Client: How does a small protein grip a surface where a few greasy side chains lie among charged and polar ones? My target is a bacterial toxin, or possibly one domain of it.

Target sequence: MKPFHWNPTKNQQLITQRGLSFDEIVQAIAQGQLLDVIEHPNTEQYSHQKIFIVKIKDYVYLVPFVENESEIFLKTIIPSRKMKKKYLGG

Starting minibinder: DSRLRDLLDFFSGNKNLSEEDKEIKRMLRNFTERFLRAMREGKSKEEVKRILDEFRREVAEKKEKYKNPILSRFLDLFLDVAEDEYDEYQ

Consultant: It has to cover nonpolar groups, such as the target's Pro41, Ile51 and Ile78, without stranding nearby charges away from water or a partner. All structures and binding effects here are computed, not measured, and may be mistaken. Each variant is compared with its parent, the best design so far.

Client: What happens with L7H and R73G, in the binder's first and fourth helices?

Consultant: The pair is predicted to weaken binding greatly. In the parent, Leu7 rests on the target's Ile78, while Arg73 pairs with Asp36, lies against Ile38 and hydrogen-bonds to Tyr87. Histidine is more polar than leucine, and glycine can destabilize a helix, but the variant has no reliable bound model to show what changes.

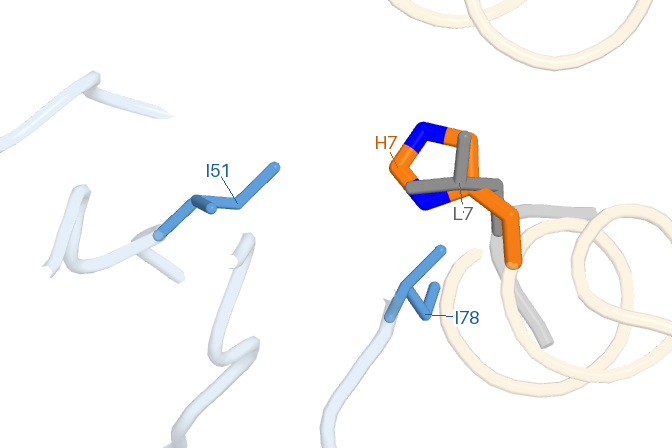
L7H near the target's Ile51 and Ile78, with the old side chain gray, the new one orange and target residues blue. In every panel, a dashed line is a polar contact in that particular model; the text goes by what most predictions agree on, which may be fewer bonds.

Client: And D6E with I70N, in the same helices?

Consultant: The modelled interface improves, making this the new parent. Glu6 keeps the aspartate's salt bridges to the target's Lys10 and Arg18 and its hydrogen bond to Thr76. Asn70 still touches the target's Pro41, though not Glu39. Glutamate generally suits a helix better than aspartate, which may help, but neither replacement is isolated.

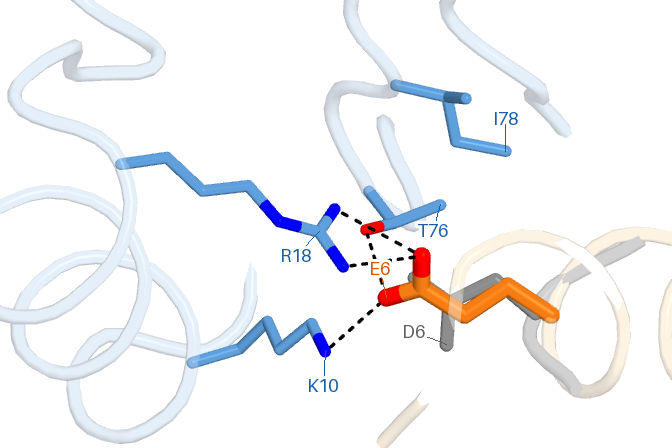
D6E with the target's Lys10, Arg18, Thr76 and Ile78.

Client: What about N16P and S18N, in the loop after the first helix?

Consultant: This variant ranks higher, and both replacements carry forward. The backbone hydrogen bond from binder position 16 shifts from the target's Tyr46 to Gln45, while Asn18 only grazes Asn42 and Gln45. Proline might steady the loop, though the contacts offer little explanation.

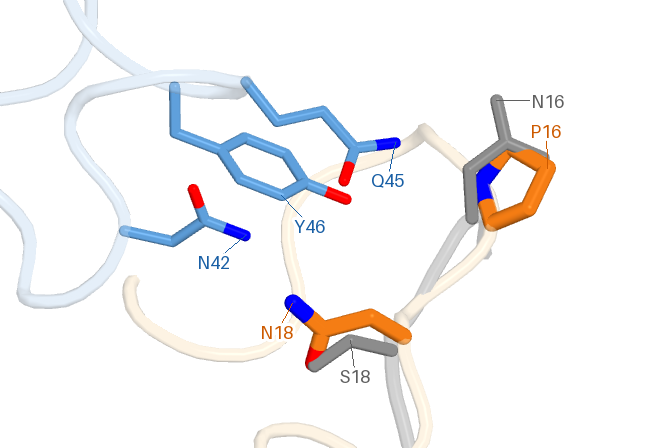
N16P and S18N beside the target's Asn42, Gln45 and Tyr46.

Client: Suppose we make F11V in the first helix and L17W in the loop.

Consultant: The predicted effect is negative. Val11 retains contact with the target's His40 and Pro41, and Trp17 adds His40 to its contact with Tyr46. However, the binder's Phe10 leaves His40 and its Leu7 leaves Ile78, so the altered side-chain sizes may disturb how the first helix sits.

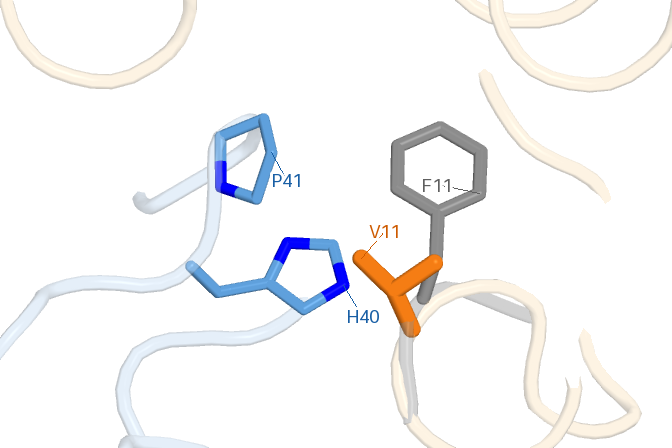
F11V with the target's His40 and Pro41.

Client: How do K15A in the loop and R73M in the fourth helix fare?

Consultant: The modelled interface deteriorates sharply. Lys15 lies against the target's Tyr46 and makes a backbone hydrogen bond to it, whereas Ala15 hardly reaches it. Met73 touches the target's Ile38 more than Arg73 does in this parent, but has no positive charge to complement nearby Asp36. Either change could be responsible.

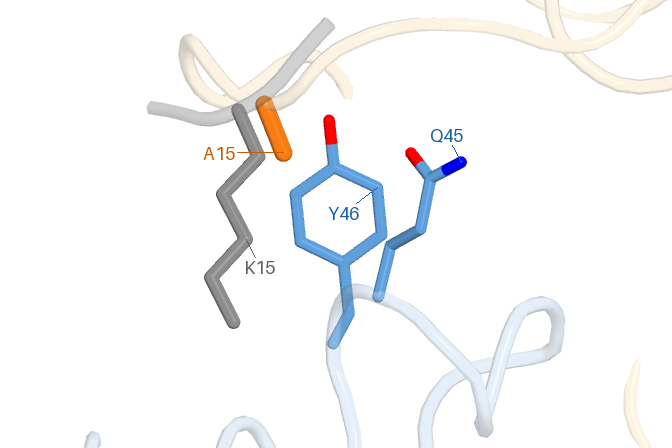
K15A near the target's Gln45 and Tyr46.

Client: And K15V with F74M, in the fourth helix?

Consultant: Together they are predicted to be deleterious. Val15 keeps the backbone bond to the target's Tyr46 but not the packing. Met74 reaches Ile51 as well as Pro41, yet the binder's Phe11 and Pro16 lose backbone bonds to the target. A flexible methionine may support this region less well than a flat ring.

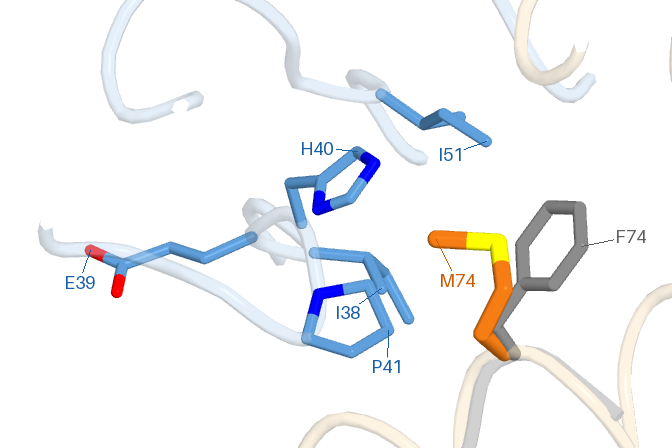
F74M with the target's Ile38, Glu39, His40, Pro41 and Ile51.

Client: What about K15N with D80E, farther along the fourth helix?

Consultant: That ranks lower than the parent. Asn15 preserves both kinds of contact with the target's Tyr46. Glu80 touches Lys82 and Met83 but lacks the aspartate's salt bridge to Lys86, and the binder's Glu83 loses its bridge to Lys82. The longer acid may fit these lysines awkwardly, though Asn15 could also contribute.

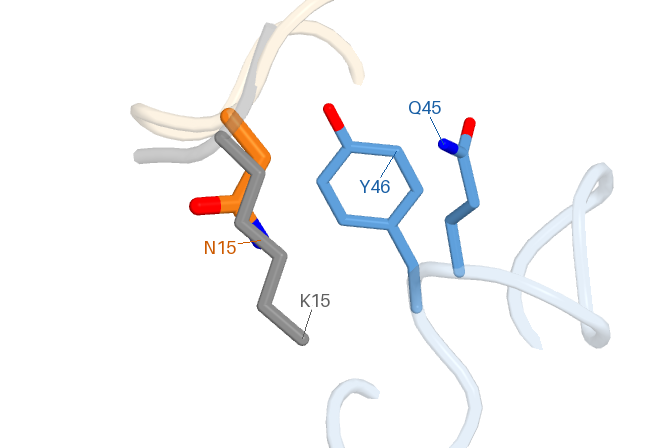
K15N beside the target's Gln45 and Tyr46.

Client: Now E6T and F11S, both in the first helix?

Consultant: They are predicted to weaken binding. Thr6 gives up the salt bridges to the target's Lys10 and Arg18 and the hydrogen bond to Thr76. Ser11 keeps its backbone bond to His40 but no longer covers His40 or Pro41. Losing charge pairing and losing nonpolar burial are both plausible costs.

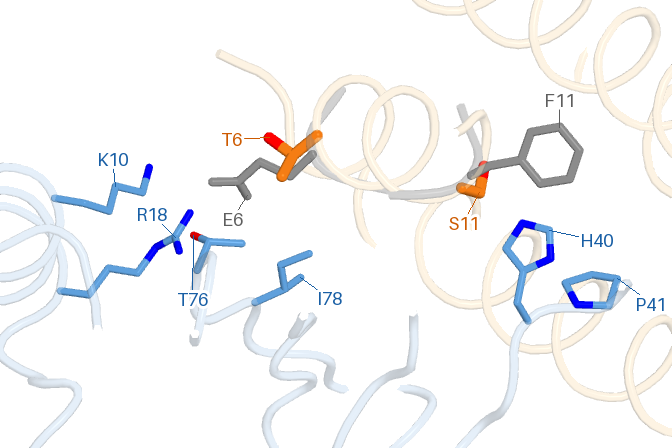
E6T and F11S with the target's Lys10, Arg18, His40, Pro41, Thr76 and Ile78.

Client: What of E6D and F11Y at those positions?

Consultant: The modelled interface deteriorates. Asp6 maintains both salt bridges and the bond to the target's Thr76. Tyr11 still covers His40 and Pro41, but its backbone bond to His40 disappears, as does the contact between His40 and the binder's Phe10. Perhaps the added hydroxyl or the shorter acid shifts the helix.

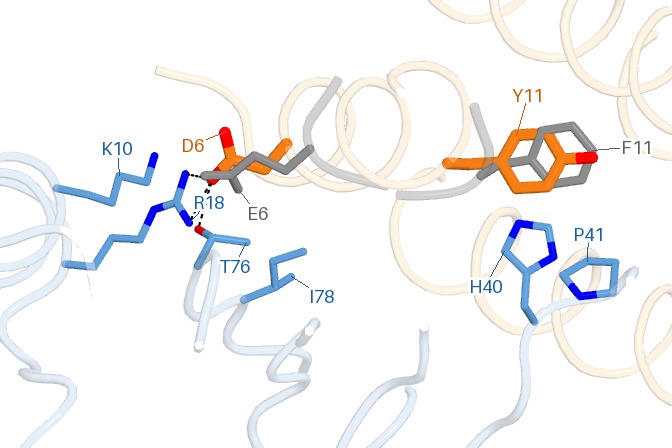
E6D and F11Y with the target's Lys10, Arg18, His40, Pro41, Thr76 and Ile78.

Client: And S2N, near the binder's N-terminus, with K15G?

Consultant: This pair is predicted to strengthen binding and becomes the parent. Asn2, like serine, only brushes the target's Arg18. Gly15 gives up packing against Tyr46 but keeps the backbone bond, and the binder's Pro16 now bonds to Tyr46 too. Glycine may permit a loop shape less accessible to alanine, valine or asparagine, although Asn2's share is unknown.

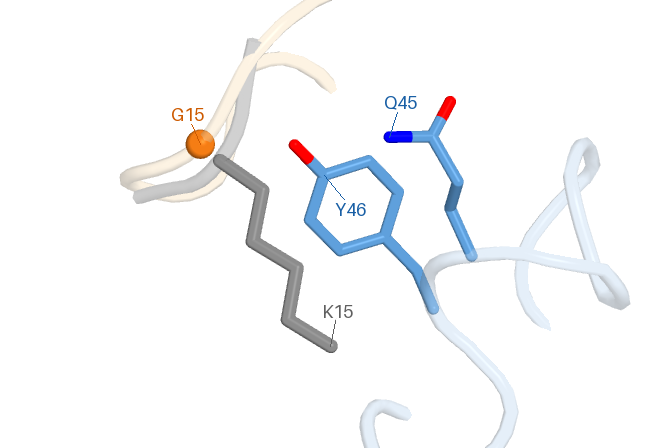
K15G near the target's Gln45 and Tyr46.

Client: What do V81F and E83Q do in the fourth helix?

Consultant: Their predicted effect is strongly negative. Phe81 presses against the target's Leu62, Ile78 and Ser80, where valine makes little contact, and Gln83 stays against Lys82 without its charge. Elsewhere, the binder's Phe74 leaves Ile51 and its Phe10 loses a backbone bond to Gln49. The bulky ring may wedge the partners apart.

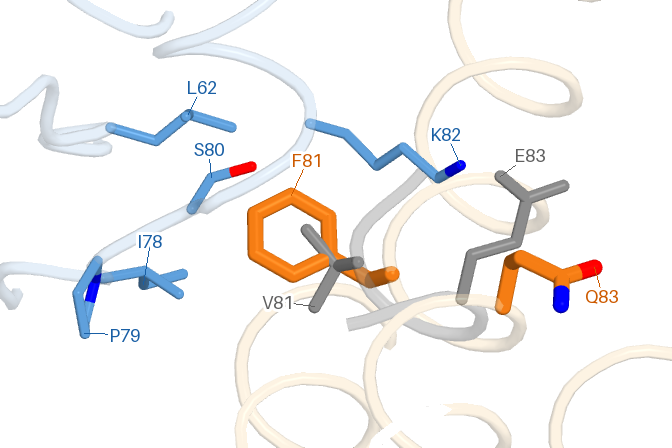
V81F and E83Q with the target's Leu62, Ile78, Pro79, Ser80 and Lys82.

Client: How about E6Q with G13W, in the loop?

Consultant: The variant ranks lower. Gln6 still hydrogen-bonds to the target's Thr76 but cannot form salt bridges with Lys10 and Arg18. Trp13 adds packing against His40, Pro41 and Tyr46, while the binder's Phe10 loses its His40 contact and Gln49 bond. The added surface apparently cannot offset the lost charge, or itself causes crowding.

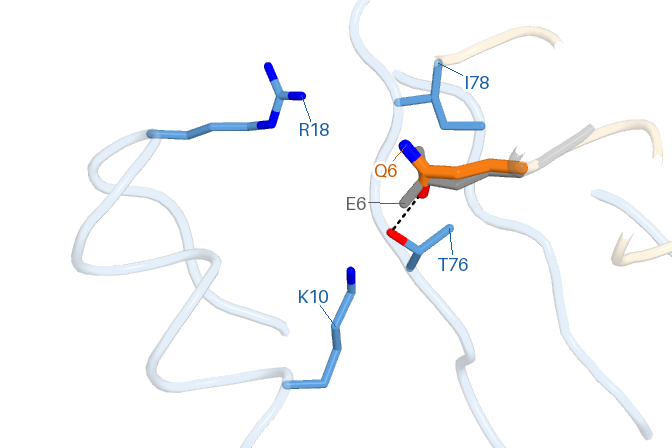
E6Q with the target's Lys10, Arg18, Thr76 and Ile78.

Client: And P16N with N18T in that loop?

Consultant: They are predicted to be neutral, so the parent stays. Asn16 makes proline's backbone bond to the target's Tyr46, and Thr18 remains on the fringe of Asn42 and Gln45. With glycine at binder position 15, proline seems dispensable.

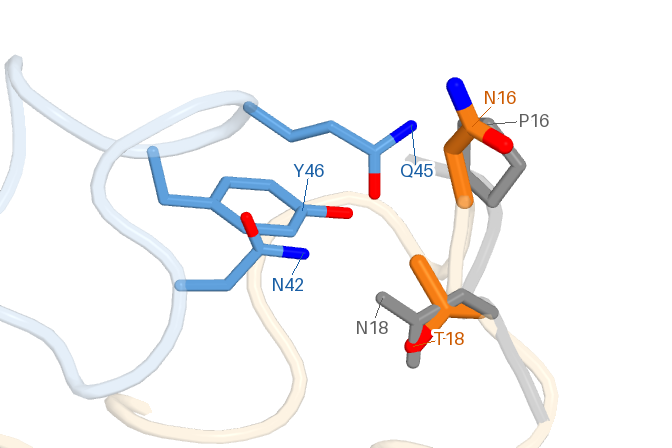
P16N and N18T beside the target's Asn42, Gln45 and Tyr46.

Client: What about R3V, at the start of the first helix, with E83Y?

Consultant: It ranks about level with the parent and is not kept. Val3 holds on to the target's Ile78 but loses arginine's packing and hydrogen bond with Pro79. Tyr83 scarcely touches Lys82. The binder's Val81 gains contact with Ile78, which may compensate.

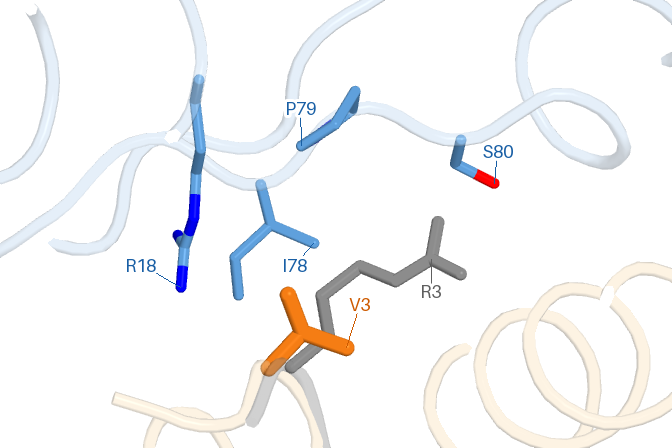
R3V with the target's Arg18, Ile78, Pro79 and Ser80.

Client: And D21E, in the second helix, with D80A?

Consultant: The predicted effect is negligible, leaving the parent in place. Glu21 keeps the hydrogen bond to the target's Asn42. Ala80 still touches Lys82 but loses Met83 and the Lys86 salt bridge. That bridge therefore looks optional, so its loss alone probably does not explain the variant with D80E.

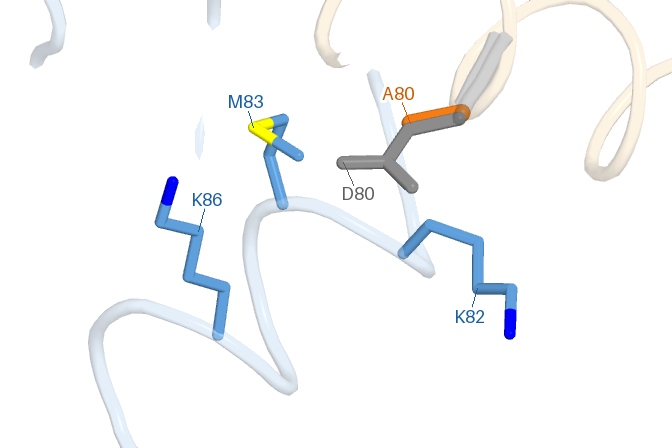
D80A with the target's Lys82, Met83 and Lys86.

Client: What happens with R3S and E83Q?

Consultant: The combination is predicted to be deleterious. Ser3 touches the target's Ile78 but loses Pro79, just as valine does, and Gln83 remains against Lys82. Serine offers less nonpolar surface than valine or arginine's stem, which could matter, but the glutamine may share the cost.

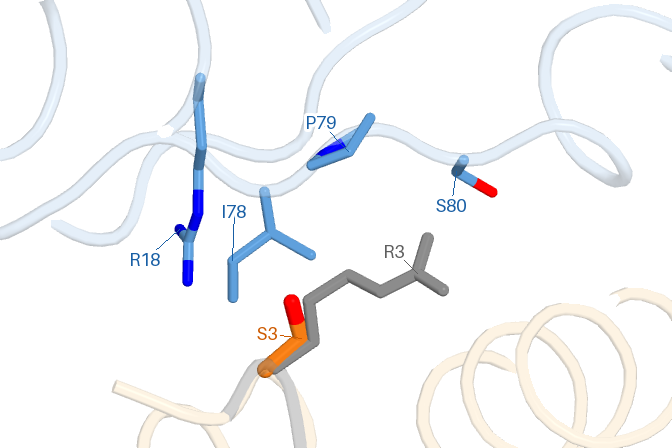
R3S with the target's Arg18, Ile78, Pro79 and Ser80.

Client: And F10L with F74L, in the first and fourth helices?

Consultant: Binding is predicted to weaken substantially. Leu10 retains the target's Gln49 and Ile51 but loses His40, Lys50 and the backbone bond to Gln49. Leu74 keeps Pro41 and loses Ile51. Leucine is hydrophobic too, so the rings' size and shape probably matter, though their separate contributions are unresolved.

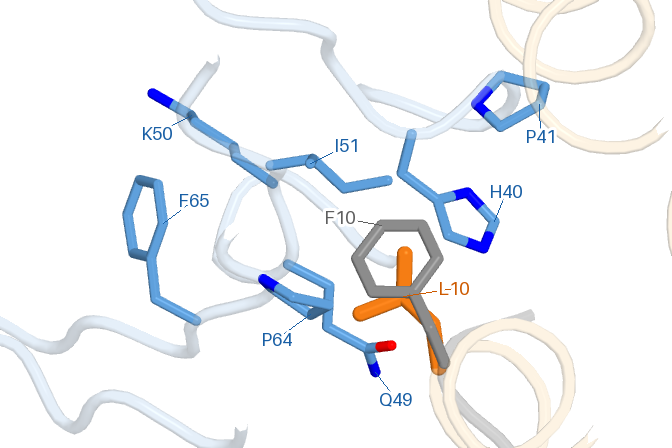
F10L with the target's His40, Pro41, Gln49, Lys50, Ile51, Pro64 and Phe65.

Client: What about N18L with E83Q?

Consultant: The modelled interface deteriorates. Leu18 barely reaches the target's Asn42, Gln83 still touches Lys82, and the binder's Phe74 loses Ile51. The local contacts explain little. Every variant containing E83Q ranks lower, but it never appears alone, and the neutral result with E83Y suggests that charge there is not essential.

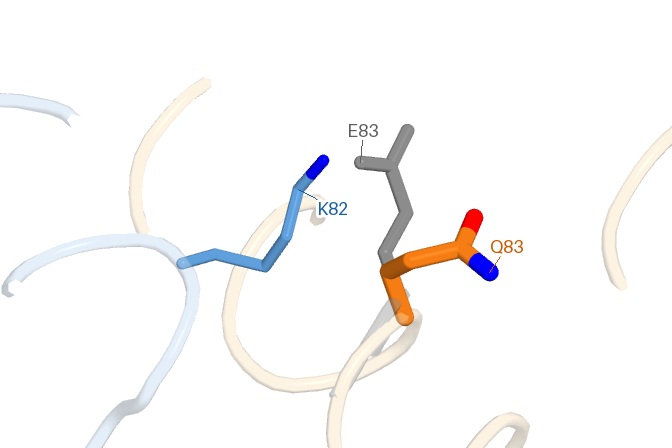
E83Q beside the target's Lys82.

Client: Which design comes out best overall?

Consultant: The one carrying S2N, D6E, K15G, N16P, S18N and I70N. It ranks far higher than the start, with a confidently predicted interface.

Final sequence: DNRLRELLDFFSGNGPLNEEDKEIKRMLRNFTERFLRAMREGKSKEEVKRILDEFRREVAEKKEKYKNPNLSRFLDLFLDVAEDEYDEYQ

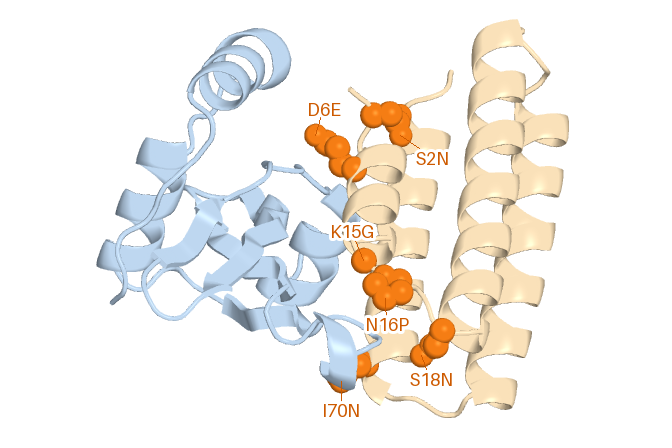
The whole final complex, with the target pale blue, the binder pale orange and side chains that differ from the start as orange spheres.

Client: So what does this target want from a binder?

Consultant: Bearing in mind that replacements come in pairs, the predictions favor phenylalanines at binder positions 10, 11 and 74, covering the target's His40, Pro41 and Ile51. They favor an acid at 6, preferably glutamate, facing the target's Lys10, Arg18 and Thr76, and glycine at 15 in a loop whose backbone bonds to Tyr46.

They also favor keeping the binder's Leu7 against Ile78 and its Arg73 near Asp36. The binder's Asp84 bonds to the target's Ser80, Arg81 and Lys82, although no variant tests it. Binder positions 3, 16, 18, 21 and 80 appear to accept some alternatives. The predictions argue against neutralizing position 6, shrinking the aromatic rings, adding bulk at 13, 17 or 81, and placing glutamine at 83. Extra contacts repeatedly fail to raise the rank when established ones are disturbed.